# Editing a minibinder against a fungal Nudix hydrolase

Target, a Nudix hydrolase domain-containing protein from Agaricomycetes: MGTLDRRPPVTERSFGIVLVRPTSPPGTQQSGPNSSSSSFQVLLVHQHLRSGSSPSVSTFIALPKGHMDPDDETPLDAAIRELEEETSLRISRSHILCDGATIRERYTNPKNGKEKENTFWIAGLKEGEGEKLVVQEEEVLKAEWVDAAEACDRVTFKETRLILEEALMLLHRFTSQ

Starting minibinder, 69 residues: MSLKERVRALIQEAIDTGEVLEVTPEEAREVIRVLEEFGHRFVPKYREEGGKLYLDVIADPYLLQFRVV

This is the structural model for those sequences.
């Protein structure tokens, strides 16, 4: 009996990862984990756009994500699997940060008007990890590590920028407690 | 048919076909307004190429292209 739902129910869901790692200065070793050089990088993917029913050479810059498969036991399993499929990076639940906090976005699919929800976990790698990136070329043109300060301006959609900004806020909150 | 209804049909045709569709400047502005009004995730960008003006719209995951005439 609750409130009137003015939006259609969510009928399409994807799960993804905001993956971060510490930035290392060129030619120097980081002296400590809590040094003043606490900047980090975010993993972004360049995904192919669709032109009609076909992939386009044009891309957009986003976070790795995808739908759940029948073999996934949980949505988090799906997010981890999609990261590996799109970028070759393998992580486990032990890499998840911020006590498993999630960030969600919802928007309407322009083709069919259906409500879509994307859910993201925040995960971290150690300094120097994740250097070799092998993409699923059918869907992803490339993957890259981008400094967090730049990443929010680099992503194509303002909604993705809001996801990153919330992820950065959570990272700050959980590391400063 | 209202401008909004006509533009919604143009957006659907661009999605379905992937073809570059011709629009007036008024229709191009309405494409942006319709996408905004109905909660779509999109980025519009005007592009000049070969003396012709285009409106490219990235409306996740589609690239929609309109020639502004």
């Amino acid at each position: 009996m609750g409130t009137l739902d003015r939006r259609p129910p969510v009928t399409e869901r994807s799960f993804g990862i905001v993956l971060v790692r510490p930035t290392s200065p060129p030619g120097t070793q980081q002296s400590g984990p809590n040094s003043s050089s606490s900047s980090f990088q975010v993993l972004l993917v360049h995904q192919h756009l669709r032109s009609g029913s076909s992939p386009s050479v044009s891309t957009f810059i986003a976070l790795p994500k995808g739908h759940m498969d029948p073999d996934d036991e949980t949505p988090l399993d799906a997010a981890i699997r999609e990261l590996e499929e799109e970028t070759s990076l393998r992580i486990s639940r032990s890499h998840i940060l911020c006590d498993g906090a999630t960030i969600r976005e919802r928007y309407t699919n322009p083709k069919n008007g259906k409500e879509k929800e994307n859910t993201f976990w925040i995960a971290g790698l150690k300094e120097g990890e994740g250097e070799k990136l092998v993409v699923q070329e059918e869907e992803v043109l490339k993957a890259e590590w981008v400094d967090a300060a730049e990443a929010c301006d680099r992503v194509t959609f303002k909604e993705t920028r809001l996801i990153l900004e919330e992820a950065l806020m959570l990272l700050h909150r959980f590391t400063s407690q | 048919m209202s401008l909004k209804e006509r533009v919604r049909a143009l957006i659907q045709e661009a999605i379905d076909t992937g073809e570059v569709l011709e629009v007036t400047p008024e229709e191009a502005r309405e494409v942006i307004r319709v996408l905004e009004e109905f909660g779509h995730r999109f980025v519009p960008k005007y592009r000049e190429e070969g003396g012709k003006l285009y409106l490219d719209v990235i409306a996740d995951p589609y690239l929609l292209q309109f020639r502004v005439v």

The site spans a target strand bearing Tyr107 and Thr108, the adjoining Pro110–Lys111 loop, a loop around Leu49 and Arg50, and a patch around Phe157. The binder meets it mainly through residues 39–43 and 58–63, with Ile15 reaching in from the first helix.

All structures and binding effects here are computed, and none is measured. Edits are to the binder, and each design is compared with the baseline, the best design up to that point.

## R41H/Y62N

Against the starting design, R41H/Y62N is predicted to bind far worse. The binder's loop residue Arg41 normally forms a salt bridge with target Glu105 and lies against Tyr107, Phe157 and Glu159, while its strand residue Tyr62 rests on target Arg50, Pro110 and Lys111. With both shortened, no reliable pose emerges, and neither edit can be blamed alone.

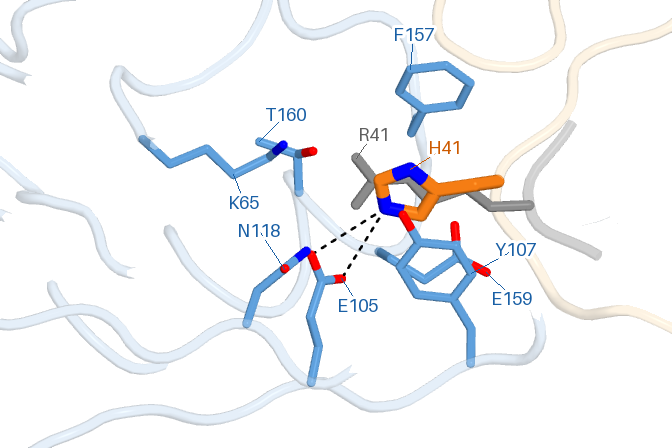
R41H near target Glu105, Tyr107 and Phe157, with the old side chain gray, the new one orange and target residues blue. Dashes in these pictures mark polar contacts in a single prediction; a bond that most other predictions lack is treated as absent in the text.

## R41A

With R41A installed, the model expects an inferior binder. Alanine keeps only the contact with target Phe157, and neighboring Gly39 loses its backbone hydrogen bond to target Thr108. Arginine's reach probably helps seat the whole loop.

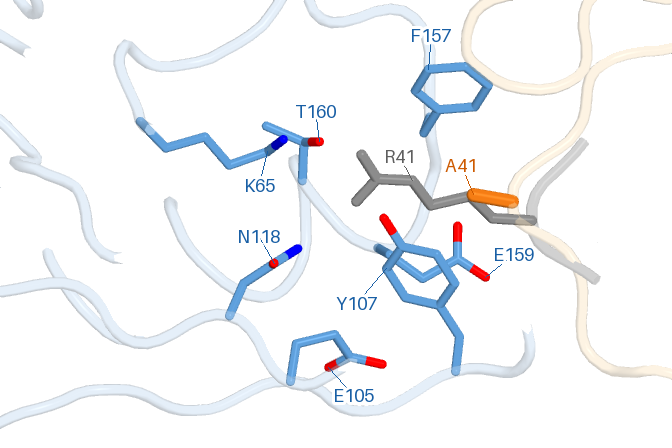
R41A near target Glu105, Tyr107, Phe157 and Glu159.

## F38D/A59L

Bearing F38D/A59L, the binder is predicted to bind more strongly, and this becomes the baseline. In the second helix, Phe38 only grazes target Thr108, whereas Asp38 makes a backbone hydrogen bond to it. On the third strand, the larger Leu59 turns a marginal contact with target Pro110 into nonpolar packing. Arg41 also gains a hydrogen bond to target Tyr107. Either edit could supply the benefit.

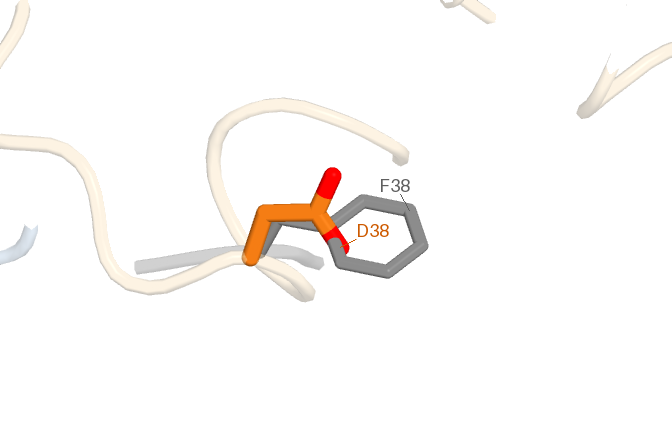
F38D, with no target residue close enough to be drawn.

## D38A/Y62N

Consider D38A/Y62N, which greatly worsens predicted binding. Ala38 loses the hydrogen bond to target Thr108, and Asn62 only brushes target Leu49 and Arg50, leaving the tyrosine's broad contact unreplaced. The pose shifts, and Gly39 loses its bond to Thr108 too.

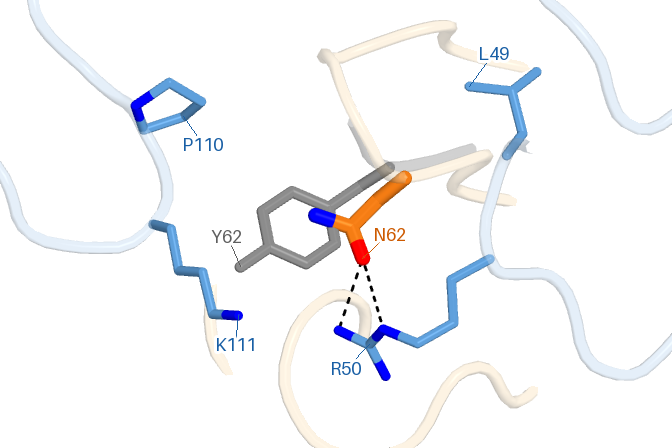
Y62N near target Leu49, Arg50, Pro110 and Lys111.

## I15V/D60E

I15V/D60E leaves predicted affinity about level, so the baseline stands. Ile15 scarcely reaches target Pro110 in this baseline, and valine makes no lasting contact. In the binder's loop, Glu60 keeps aspartate's packing on target Phe60 and Phe157 while adding a salt bridge to Lys65 and a hydrogen bond to Tyr107. The extra bonds bring no net gain, perhaps offset by Tyr62 leaving target Lys111.

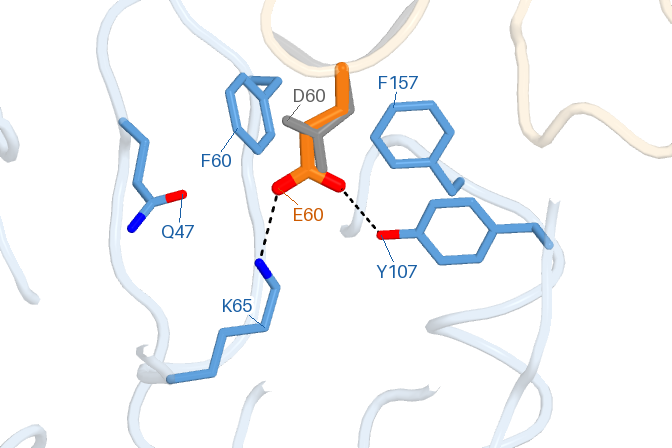
D60E near target Phe60, Lys65, Tyr107 and Phe157.

## P61V

The P61V variant is expected to bind better and becomes the baseline. Valine keeps proline's packing and backbone hydrogen bond with target Arg50 and also reaches target Phe60, a plausible hydrophobic gain. Next door, Asp60 trades target Phe60 and Phe157 for Pro110 and a salt bridge with Lys116, while Arg41 loses its bridge to target Glu105.

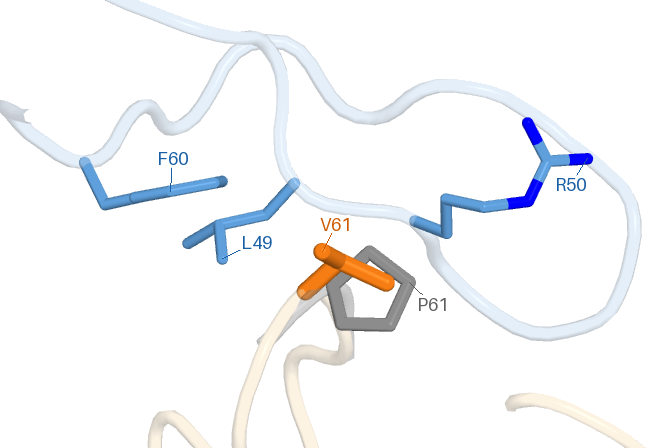
P61V near target Leu49, Arg50 and Phe60.

## I15T/R41M

Next to the new baseline, I15T/R41M is modelled as worse. Ile15 now packs against target Pro110 and Lys111, but threonine keeps only Lys111. Met41 preserves arginine's packing without its hydrogen bond to target Tyr107. Removing a positive charge near target Lys65 evidently does not make up for these changes.

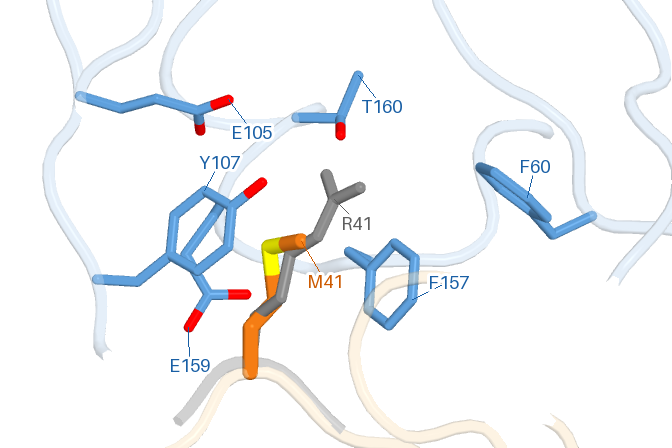
R41M near target Glu105, Tyr107, Phe157 and Glu159.

## L59A/L63F

With L59A/L63F in place, the prediction is a far poorer binder. No dependable pose remains. In the baseline, Leu59 covers target Pro110, and Leu63, on the fourth strand, packs against target Leu49 and pairs its backbone with Arg50. An aromatic ring might crowd that pairing, though its effect is not isolated.

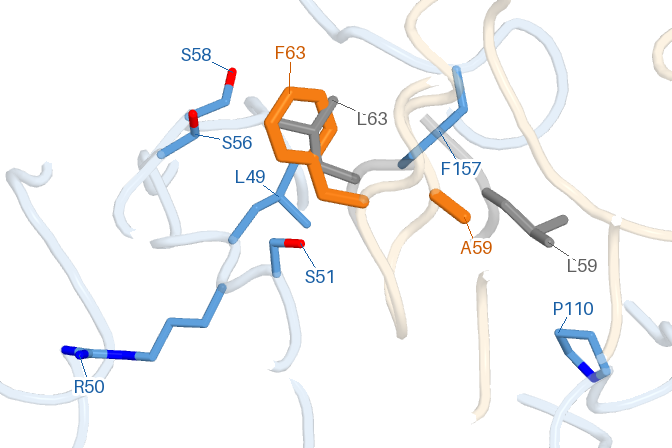
L63F and L59A near target Leu49, Arg50 and Pro110.

## V43A/V61K

Carrying V43A/V61K, the binder has roughly unchanged predicted strength, and the baseline stays. On the second strand, Ala43 still touches target Thr156 and Phe157. Lys61 retains valine's contacts with target Arg50 and Phe60, presumably through its aliphatic stem. Asp60's salt bridge to target Lys116 disappears without evident cost.

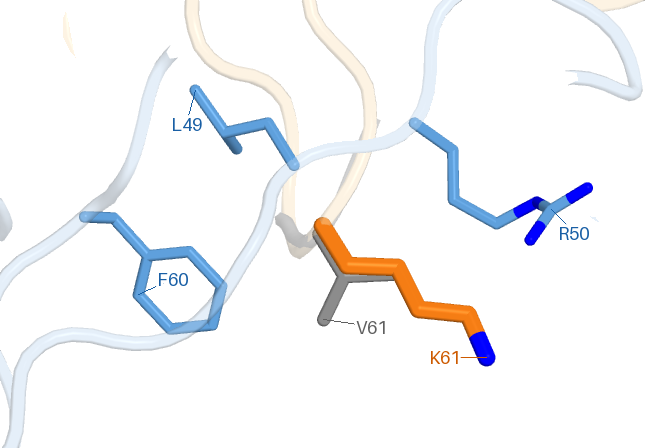
V61K near target Leu49, Arg50 and Phe60.

## D60H

Take D60H, which tends to weaken binding in the model. Histidine keeps target Pro110 and adds Tyr107, but gives up the Lys116 salt bridge. Binder Asp38 and Gly39 also lose their hydrogen bonds to target Thr108, suggesting that the ring unsettles the neighboring segment.

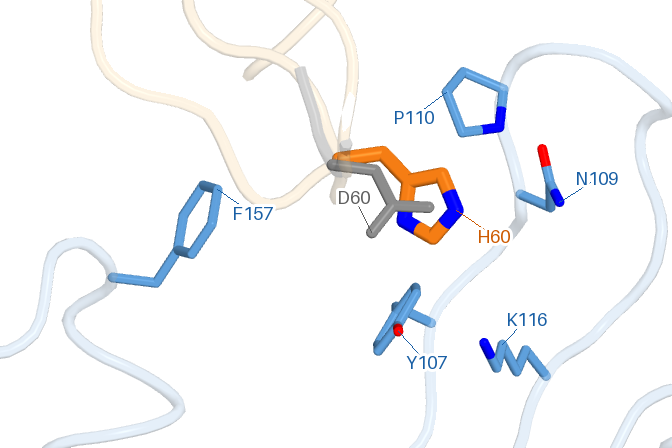
D60H near target Tyr107, Pro110 and Lys116.

## I15W/D60F

For I15W/D60F, computed affinity is sharply lowered. Trp15 keeps isoleucine's partners, and the new phenylalanine lies against target Tyr107, Asn109 and Pro110 without the Lys116 salt bridge. Binder residues 38–40 all lose their hydrogen bonds to target Thr108. The resemblance to D60H suggests that a ring fits poorly at position 60, though tryptophan may contribute.

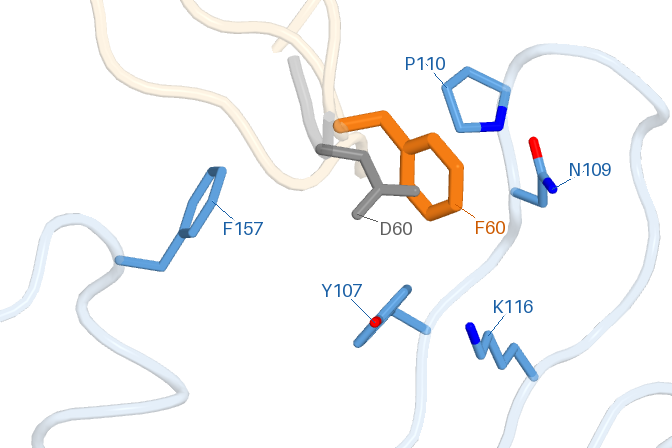
D60F near target Tyr107, Asn109, Pro110 and Lys116.

## G18P/Y62I

The G18P/Y62I variant is predicted to bind worse. Loop position 18 just skims target Ser51 and Gly52 with either residue. Ile62 holds target Lys111 but loses Arg50 and Pro110, and binder Asp16 loses its salt bridge to Lys111. Tyrosine seems better shaped to span both target loops, although proline could also strain the binder.

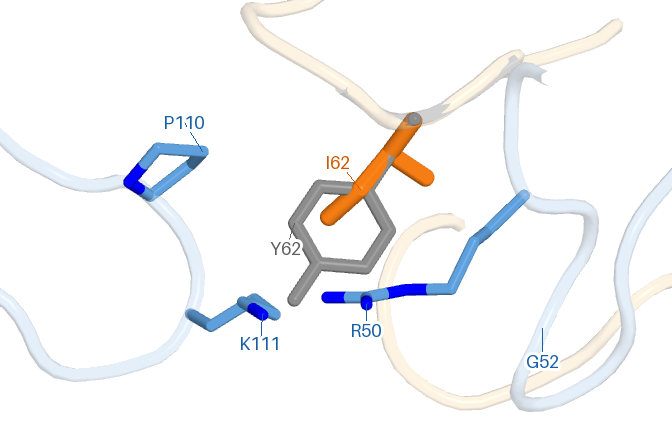
Y62I near target Arg50, Pro110 and Lys111.

## D60I/Y62D

Relative to the baseline, D60I/Y62D is computed to be far worse. The edits remove both the acid facing target Lys116 and the ring spanning Arg50, Pro110 and Lys111. No credible pose results, so the new contacts cannot be read.

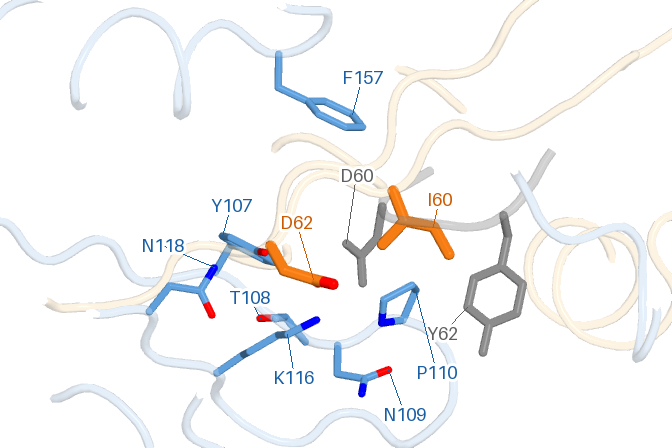
Y62D and D60I laid onto the baseline's pose, near target Tyr107, Pro110 and Lys116.

## D38T/D60V

With D38T/D60V installed, the binder is expected to prove much weaker. Thr38 makes no persistent contact, and Val60 packs on target Tyr107 and Pro110 in place of the Lys116 salt bridge. Both Asp38's and Gly39's hydrogen bonds to target Thr108 are gone. Again, added packing at position 60 accompanies a looser hold on the target strand.

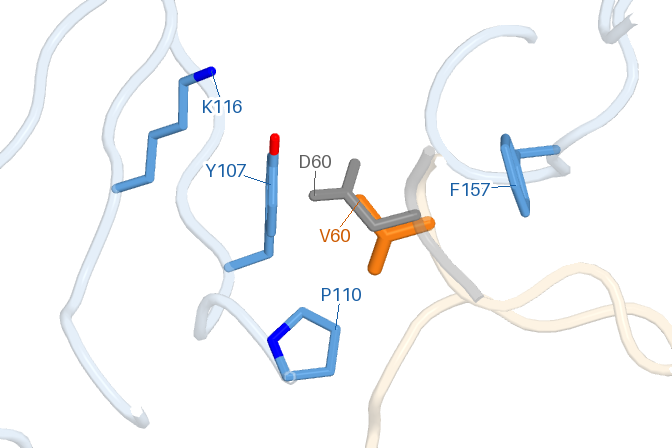
D60V near target Tyr107, Pro110, Lys116 and Phe157.

## I15S

Bearing I15S, the binder is predicted to bind less strongly. Serine leaves target Pro110 and only grazes Gly52 and Lys111. A small polar group probably cannot replace isoleucine's cover of the proline ring and lysine stem.

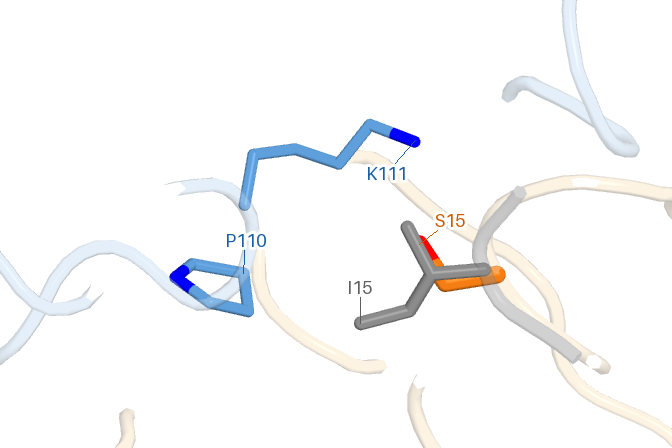
I15S near target Pro110 and Lys111.

## L59A/V61G

Consider L59A/V61G, which worsens modelled binding. Ala59 still touches target Pro110, though Tyr62 no longer does. Gly61 keeps the backbone bond to target Arg50 but loses the packing on Arg50 and Phe60, and may loosen the loop. Since L59A permits a pose here, Phe63 likely contributes to the larger loss in L59A/L63F.

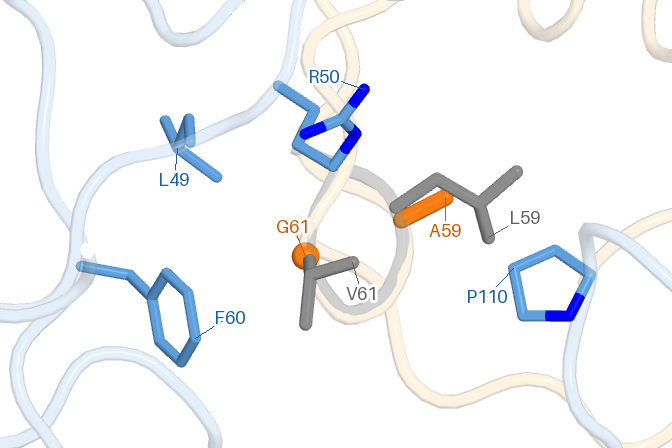
V61G and L59A near target Arg50, Phe60 and Pro110.

## I15M/L63E

With I15M/L63E, predicted affinity is neither clearly raised nor lowered, and the baseline is kept. Methionine preserves the packing on target Pro110 and Lys111. Glu63 keeps leucine's contacts and adds hydrogen bonds to target Ser56 and Ser58, whose value may be offset by the cost of stripping water from the acid. Asp60 again loses its bridge to target Lys116.

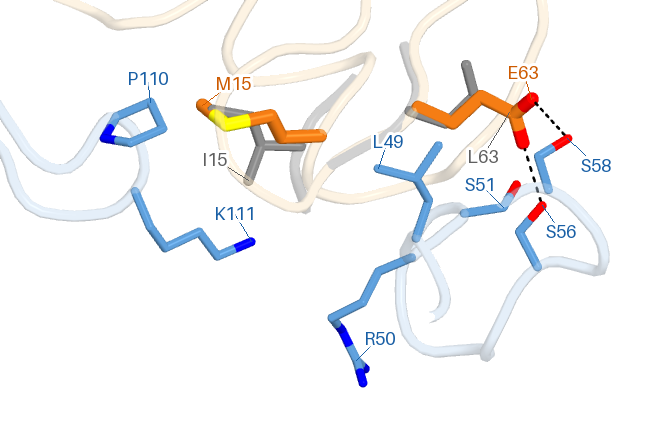
L63E and I15M near target Leu49, Ser56, Ser58, Pro110 and Lys111.

## I15N

The I15N variant is expected to bind worse. Asparagine packs on target Lys111 and makes a backbone hydrogen bond with it, but leaves Pro110. As with serine, polarity appears a poor exchange for nonpolar surface here.

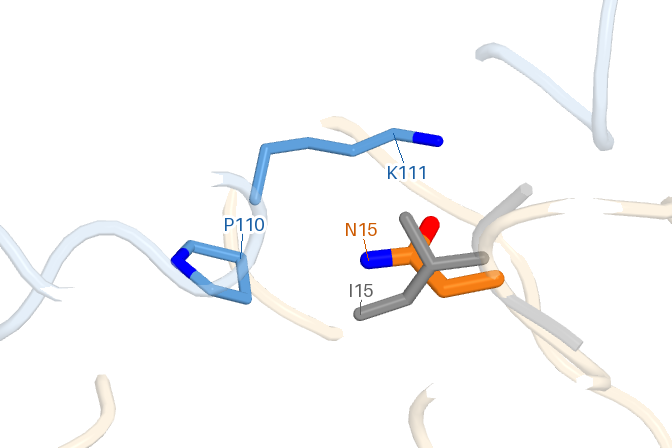
I15N near target Pro110 and Lys111.

## The best design

The best design carries F38D/A59L/P61V, has a confidently modelled interface and is predicted to bind far better than the start.

Its sequence: MSLKERVRALIQEAIDTGEVLEVTPEEAREVIRVLEEDGHRFVPKYREEGGKLYLDVILDVYLLQFRVV

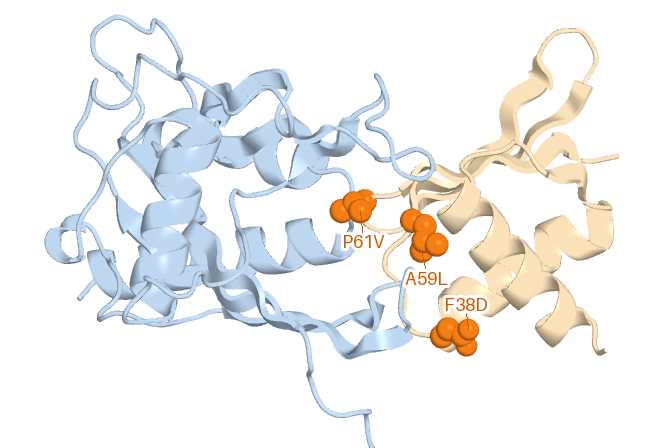
The whole complex, with the target pale blue, the binder pale orange and the side chains changed by F38D/A59L/P61V as orange spheres.

## What this target wants

The predictions favor backbone hydrogen bonds along two edges: binder residues 38–40 to target Thr108, and residues 61 and 63 to target Arg50. Asp38 and Leu59 are favored as a pair. Arg41 supplies reach and polar bonding beside target Tyr107, while Val43 and Ile58 cover target Phe157, with alanine apparently tolerated at 43.

Position 15 favors a medium-sized nonpolar side chain against target Pro110 and Lys111. Position 61 favors one that reaches target Phe60, as valine and lysine do. Tyr62 is worth keeping, since every design replacing it fares worse in the model, though always alongside another edit. Position 60 favors an acid, even though its Lys116 salt bridge appears dispensable. Position 63 accepts leucine or, in the pairing tried, glutamate.

The predictions argue against small polar residues at 15, shortening Arg41, rings or branched hydrophobes at 60 and, less certainly, glycine at 61 and phenylalanine at 63. They do not favor new contacts gained at the expense of the hydrogen bonds to target Thr108.